Student: What surface does the binder cover? The target is the long form of TssL, a type VI secretion system protein from Rhizobium ruizarguesonis, or possibly one domain of it.

Target: PPPPQQVKTPSRPDNLLAFLQPEVEKKLVTLSDSNGRLLVRISNSGLFATGSAEVSQKFHDLLQRIGGALAAENFRAVVVGYTDNVPIRTVQFPSNWHLSEARAKAVGEILSSFTGPGAILTEGRADTDPITANDTPEGREMNRRTEILVLTDPSERLNDAGLTTPRQAEMPDEPTVPAAGGGSR

Starting binder: SITEEQRKGLLKSIKFLRKMGATPEDEREYIRISKAFIRGEISEEEFIKRADKIYKRVFKRNQ

Co-folded model of the target and the binder:
């Protein structure tokens, strides 16, 4: 028999990049690799209906494939939801912060069903960090996106500063600090 | 008094702020502007602007 050959193992980020090329060709995602991180960017216009945080069926299979790949490589990821700068306020989503967090959570739940808890952090970041100007409809559509930041360096920390233990949340029955104009009642 | 829908929205926002790491003072400020909006003392546009300032302040402090 021939002697064993050393099989060149592709780098771990290259595996995910190669894996997602069909989706890049279909313009479903964009990919970039920067500073030991792989960024997968998905436009919200295909991923969610307007004002919704339910992931469209078209993208369920993609997200499941990404989750499986993350699990296979033992990667951690941060899912970040972004909006454009047009504010919303609905009963379900009182702000773009709520909407973007719910969207990130919906994507993250699909990924974490493969990776298990603890590997996926989700954040809503509203209209922070726009990738282009918000002054045209095209720019706003580019900013309405979900990003999956894959952390390939195990020494890099997930930022969990916004995930503190909840304190009691109670409905106020009157102002507890001076209202506009100063008085307390 | 506030409607049930307004109460539920306020509770969602307070829970969200708390998860972001808001202090009790951040929460009280949010409640104050929410009540001012409900009473008609500030416009919806002004409420949204002030609320977003609170969210961004909490976000930056806890990065």
């Amino acid at each position: 028999p021939p002697p064993p050959q050393q099989v060149k193992t592709p780098s771990r980020p290259d595996n995910l990049l190669a894996f997602l090329q069909p989706e890049v060709e279909k313009k479903l995602v964009t990919l970039s690799d920067s500073n030991g991180r792989l960024l997968v960017r998905i436009s919200n216009s295909g991923l969610f209906a307007t004002g919704s945080a339910e992931v469209s069926q078209k993208f369920h299979d993609l997200l499941q494939r990404i989750g499986g790949a993350l699990a296979a490589e033992n990667f951690r990821a941060v899912v970040v939801g972004y909006t454009d700068n047009v504010p919303i306020r609905t009963v379900q989503f009182p702000s773009n912060w709520h909407l973007s967090e719910a969207r990130a959570k919906a994507v993250g739940e699909i990924l974490s069903s493969f990776t298990g808890p603890g590997a996926i952090l989700t954040e809503g970041r509203a209209d922070t960090d726009p990738i282009t100007a918000n002054d045209t409809p095209e720019g706003r559509e580019m900013n309405r996106r979900t990003e999956i930041l894959v952390l390939t360096d195990p020494s890099e920390r997930l930022n969990d500063a916004g995930l503190t233990t909840p304190r009691q949340a109670e409905m106020p029955d009157e102002p507890t600090v001076p209202a506009a104009g100063g008085g307390s009642r | 008094s506030i409607t049930e829908e307004q109460r539920k929205g306020l509770l969602k926002s307070i829970k969200f702020l708390r998860k972001m790491g808001a202090t009790p003072e951040d929460e009280r400020e949010y409640i104050r502007i929410s009540k001012a909006f409900i009473r008609g003392e500030i416009s919806e546009e002004e409420f949204i602007k002030r609320a977003d300032k609170i969210y961004k302040r909490v976000f930056k402090r806890n990065q």

Tutor: This 63-residue, three-helix minibinder covers a target helix bearing Trp97, His98 and Glu101, the loops around Arg89 and Asp127, and part of a long loop near the C-terminus. Every structure and outcome we discuss is a model's prediction, not an experimental result. Each mutant is compared with the parent, the best design so far.

Student: The binder's Glu44, in its third helix, forms a salt bridge with the target's Arg89. Would E44A be worth keeping?

Tutor: No, predicted binding declines. The mutant has no reliable pose, so the reason is an inference: alanine has neither the reach nor the negative charge to pair with that arginine.

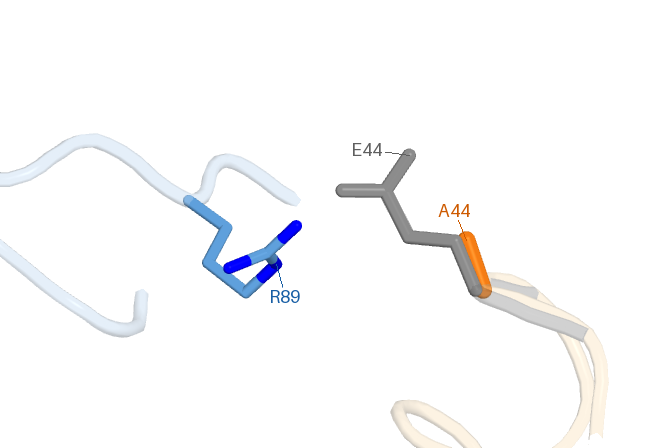
E44A overlaid on the parent's pose near Arg89, with the old side chain gray, the new one orange and target residues blue. Dashes in these pictures mark polar contacts in a single prediction; the text follows the consensus of the predictions, so the two can differ.

Student: In the same helix, Phe59 rests against the target's Trp97 and Arg125. Does F59Y enhance binding?

Tutor: Yes, it is predicted to, and this becomes the parent. Tyrosine keeps both contacts, reaches the target's Thr128 and hydrogen-bonds to Arg125. Elsewhere, binder Leu11 meets target Pro175, while binder Ser13 loses its hydrogen bond to target His98. The hydroxyl probably suits this polar edge while the ring preserves the packing.

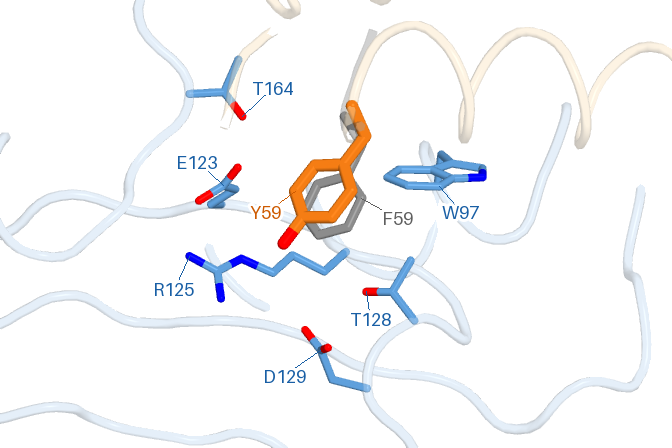
F59Y with the target's Trp97, Arg125, Thr128 and Asp129.

Student: One turn back, the binder's Tyr55 also lies against the target's Trp97. Is Y55Q a gain, a loss or neutral?

Tutor: A large predicted loss, with no dependable pose. Glutamine probably cannot replace the broad aromatic surface that tyrosine offers the tryptophan.

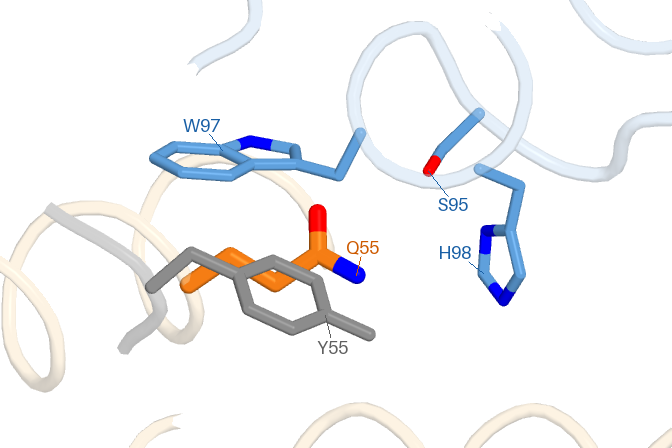
Y55Q with the target's Ser95, Trp97 and His98.

Student: Met20, in the binder's first helix, touches that tryptophan too. How does M20L affect complex formation?

Tutor: It is predicted to be disfavoured. Leucine still touches Trp97, so the contacts alone don't explain it. Perhaps flexible, unbranched methionine fits the ring more closely.

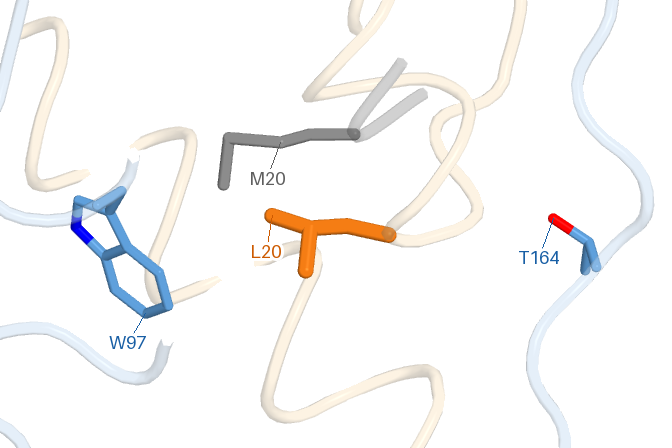
M20L with the target's Trp97 and Thr164.

Student: Lys8, also in the first helix, makes no consistent contact with the target. Would K8M be worth adopting?

Tutor: Yes, modelled binding improves, and the edit joins F59Y in the parent. Methionine makes no consistent contact either, but the binder's Arg7 now meets the target's Ala180, and its Lys12 and Tyr55 engage the target's His98. The effect seems indirect, perhaps through how the helix settles.

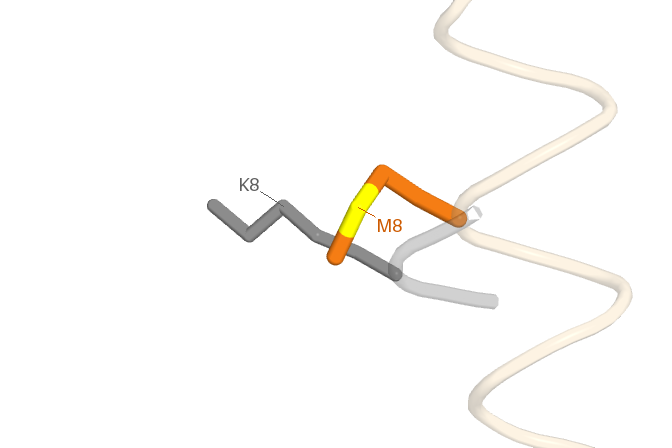
K8M, with no target residue close enough to be drawn.

Student: The binder's Phe16 sits against the target's Trp97, His98 and Glu101. Does F16L strengthen binding?

Tutor: Yes, in the prediction, so the parent takes it too. Leucine keeps those partners and the pose shifts. Binder Ser13 regains its bond to His98, Lys19 leans on Glu101, and Tyr59 hydrogen-bonds to target Asp129. Meanwhile, binder Lys15 and Arg18 lose contacts with the target's Asp173 to Pro175 stretch. The smaller side chain may let the helices sit together better.

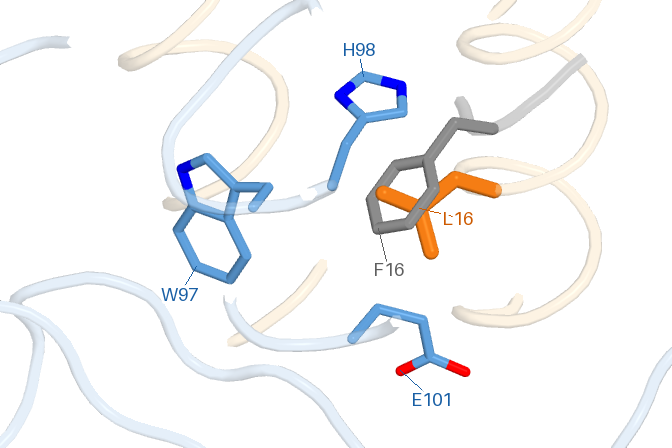
F16L with the target's Trp97, His98 and Glu101.

Student: The binder's Tyr59 now touches the target's Trp97, Arg125 and Thr128 and bonds to Asp129. How would you label Y59R?

Tutor: As a large predicted loss, and no pose can be trusted. Arginine might seem a partner for Asp129, but it gives up the ring that phenylalanine and tyrosine share, and it would bring positive charge near Arg125.

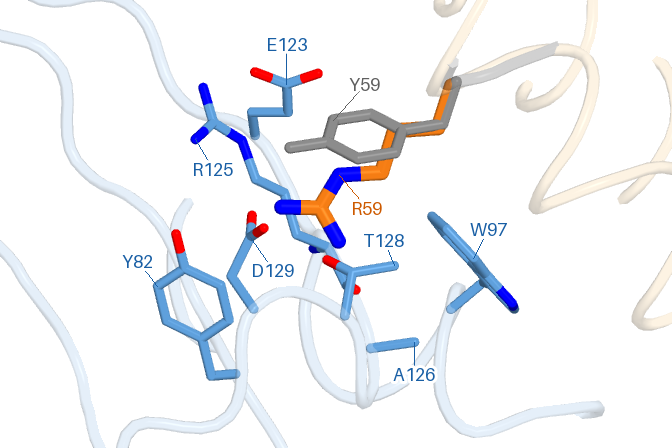
Y59R overlaid on the parent's pose, with target residues including Trp97, Arg125 and Asp129.

Student: Ile2, in the binder's opening loop, only grazes the target's Val177, Pro178 and Ala180. What does I2L do to complex formation?

Tutor: It is predicted to leave it essentially unaffected, so the parent stands. Leucine makes no lasting contact, suggesting that those glancing touches contribute little.

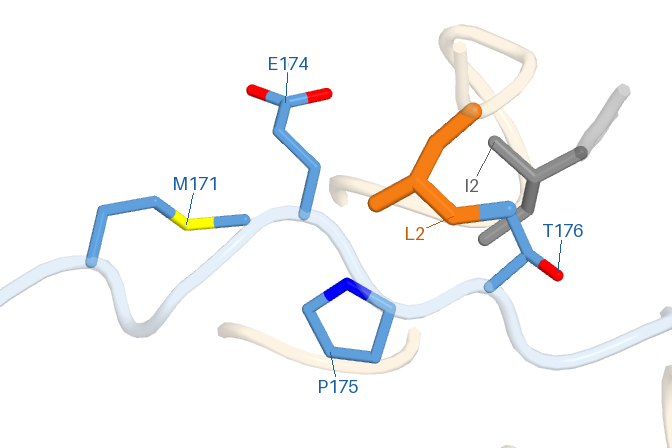
I2L, with the old binder overlaid on the new pose, near the target's Met171, Glu174, Pro175 and Thr176.

Student: At the binder's other end, Asn62 brushes the target's Leu163 and Thr164. Is N62L worth keeping?

Tutor: No, computed binding declines. Leucine only skims Thr164. It may leave a greasy side chain exposed, though such faint contacts offer no clear explanation.

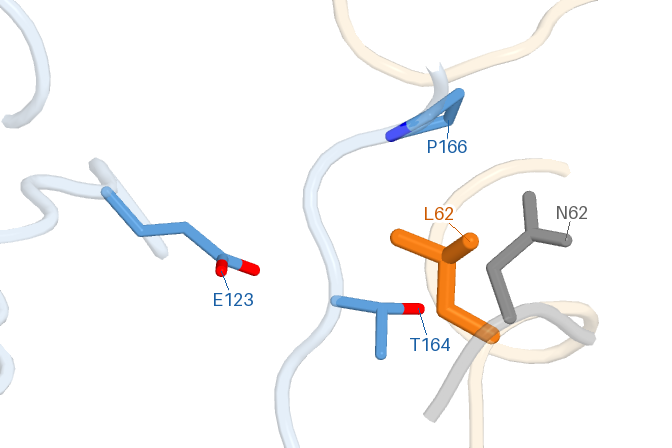
N62L with the target's Glu123, Thr164 and Pro166.

Student: Arg18, in the binder's first helix, rests on the target's Ala169. Does R18Q enhance binding?

Tutor: No, predicted binding is about the same, and Arg18 stays. Glutamine keeps Ala169, adds the target's Arg167 and hydrogen-bonds to the backbone of its Gln168. Extra contacts need not bring a gain, perhaps because ordering a flexible loop has a cost.

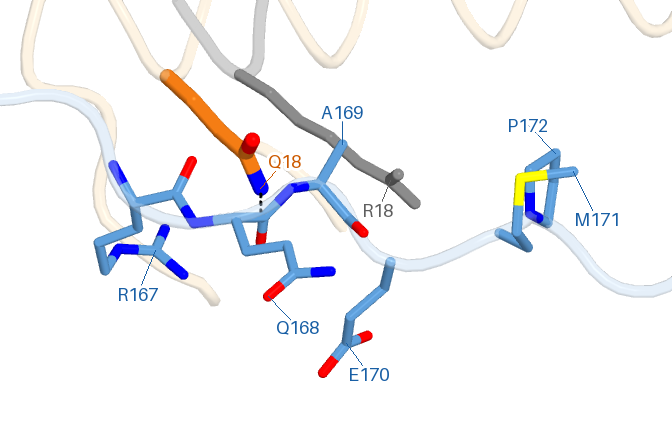
R18Q with target residues including Arg167, Gln168 and Ala169.

Student: Back to the binder's Asn62 and its light touch on the target's Leu163 and Thr164. Is N62G a gain, a loss or neutral?

Tutor: Neutral in the model, and not carried forward. Glycine holds no contact, so the asparagine seems dispensable. Leucine's setback there probably comes from what it adds.

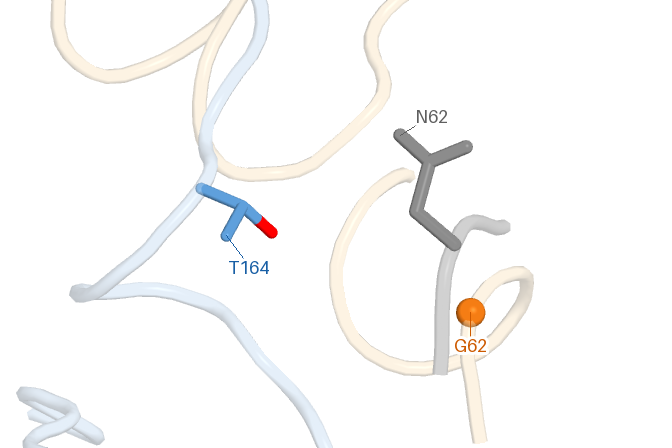
N62G with the target's Thr164.

Student: The binder's Leu11 lies against the target's Pro175. What is the outlook for the complex with L11I?

Tutor: Its formation is predicted to be much the same, so leucine remains. Isoleucine also rests on the proline, which apparently accepts either hydrophobic shape.

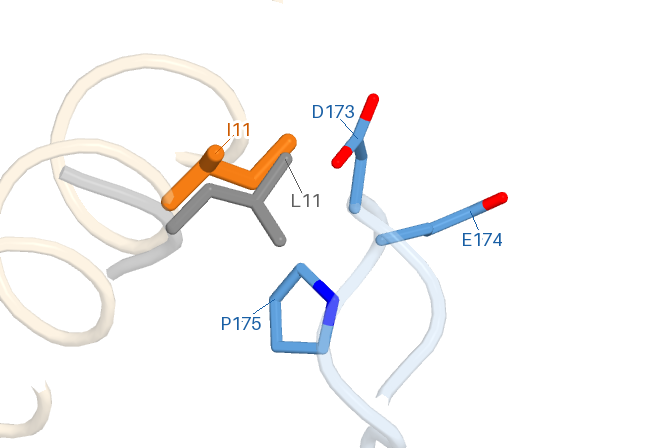
L11I with the target's Asp173, Glu174 and Pro175.

Student: Nearby, the binder's Ser13 hydrogen-bonds to the target's His98. Would S13R be worth adopting?

Tutor: No, predicted binding falls steeply, and the pose becomes uncertain. An earlier parent improves even while losing that hydrogen bond, so I suspect the greater problem is arginine's bulk or charge in a spot that fits serine.

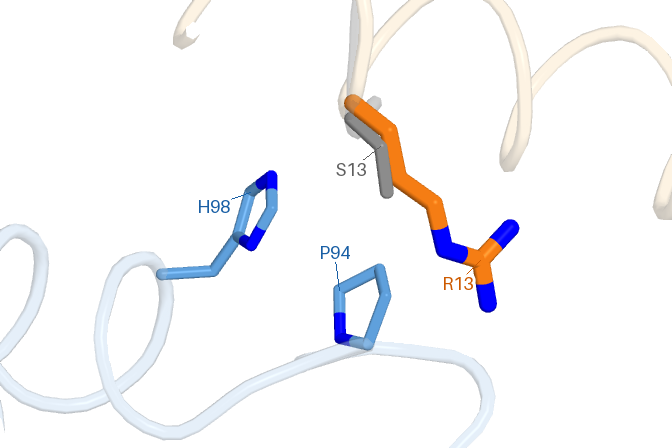
S13R with the target's Pro94 and His98.

Student: Lys56, in the binder's third helix, lies along the target's Trp97 and Thr128 and forms a salt bridge with Asp127. Does K56I improve binding?

Tutor: No, it sharply reduces modelled binding. Isoleucine retains only Trp97. Lysine seems to do two jobs, packing with its hydrocarbon stem and pairing with the aspartate through its charged tip.

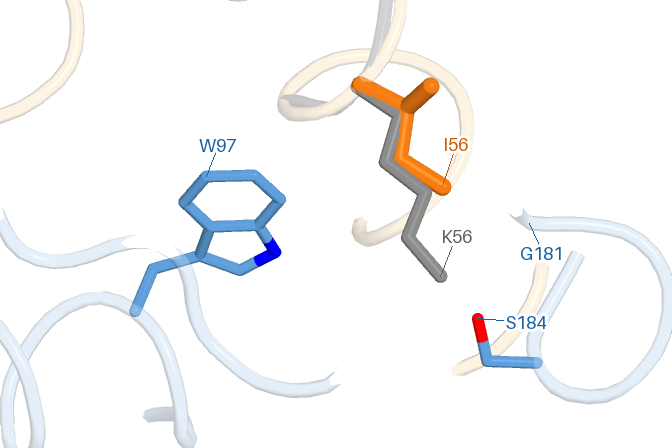
K56I, with the old binder overlaid on the new pose, near the target's Trp97, Gly181 and Ser184.

Student: The binder's Ile48, in that helix too, sits against the target's Pro87. What label does I48A get?

Tutor: A predicted loss. Alanine has no stable contact with the target, and is probably too short to cover the proline ring.

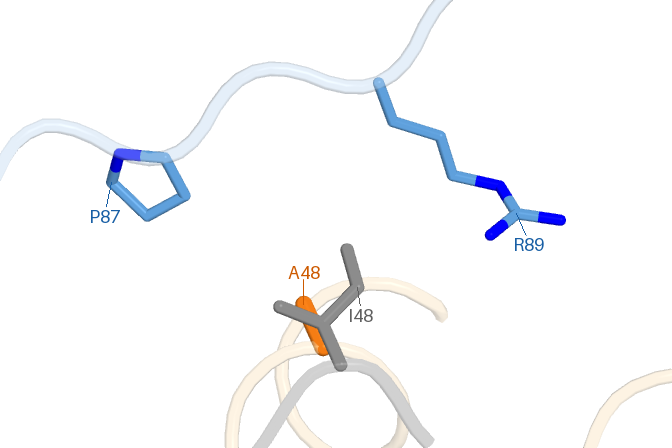
I48A with the target's Pro87 and Arg89.

Student: The binder's Tyr55 still rests on the target's Trp97. How does Y55I affect complex formation?

Tutor: It is predicted to be strongly disfavoured, with no convincing pose. Since polar glutamine and hydrophobic isoleucine both fare badly, the position probably needs tyrosine's size or flat ring.

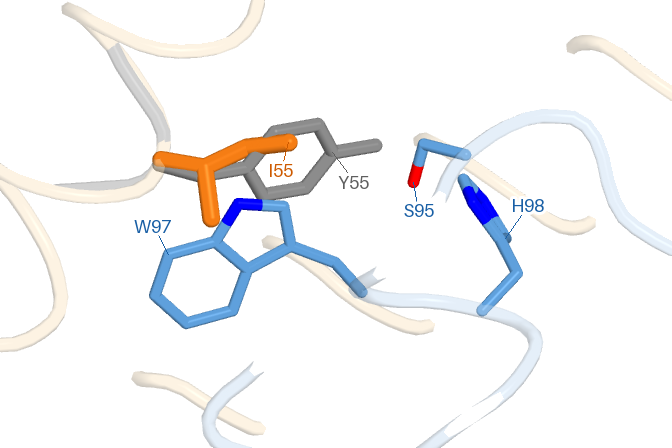
Y55I overlaid on the parent's pose, with the target's Ser95, Trp97 and His98.

Student: Leu10, in the binder's first helix, just reaches the target's Pro178. Is L10V worth keeping?

Tutor: Not especially; predicted binding barely changes, and the parent stays. The pose shifts and valine has no regular contact, suggesting that this touch matters little.

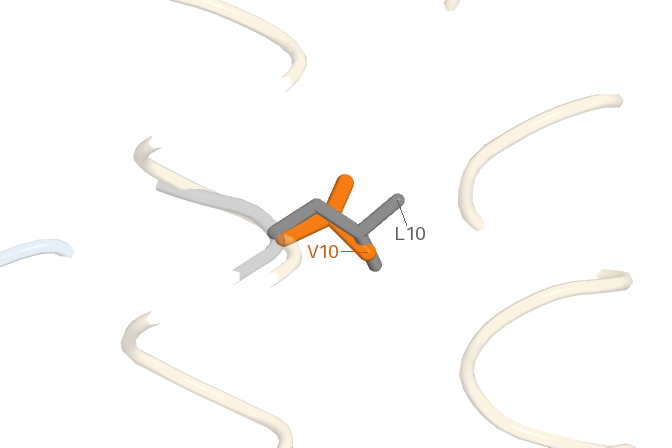
L10V, with the old binder overlaid on the new pose and no target residue close enough to be drawn.

Student: Which design comes out best overall?

Tutor: The one carrying K8M+F16L+F59Y. It is predicted to bind far better than the starting design, with a confidently modelled interface.

Final binder: SITEEQRMGLLKSIKLLRKMGATPEDEREYIRISKAFIRGEISEEEFIKRADKIYKRVYKRNQ

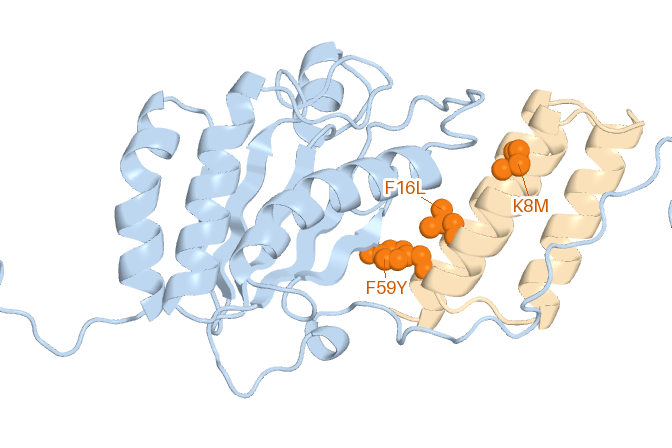
The whole final complex, with the target pale blue, the binder pale orange and the side chains that differ from the start as orange spheres.

Student: So what does this target want from a binder?

Tutor: The predictions favour a close fit around the target's Trp97. On the binder, that means tyrosine at 55, leucine over phenylalanine at 16, methionine over leucine at 20, and tyrosine at 59, where a ring can pack and a hydroxyl can bond. Around that centre, they favour binder Lys56 opposite target Asp127, Glu44 opposite Arg89, Ile48 on Pro87, and a small Ser13 beside His98. Methionine at binder position 8 appears to help indirectly.

Binder positions 2, 10, 11 and 18, which face the target's C-terminal loop, tolerate the edits tried without a predicted gain. The predictions argue against losing the rings at 55 and 59, removing the charges at 44 and 56, shortening 48 to alanine, or placing arginine at 13 or leucine at 62.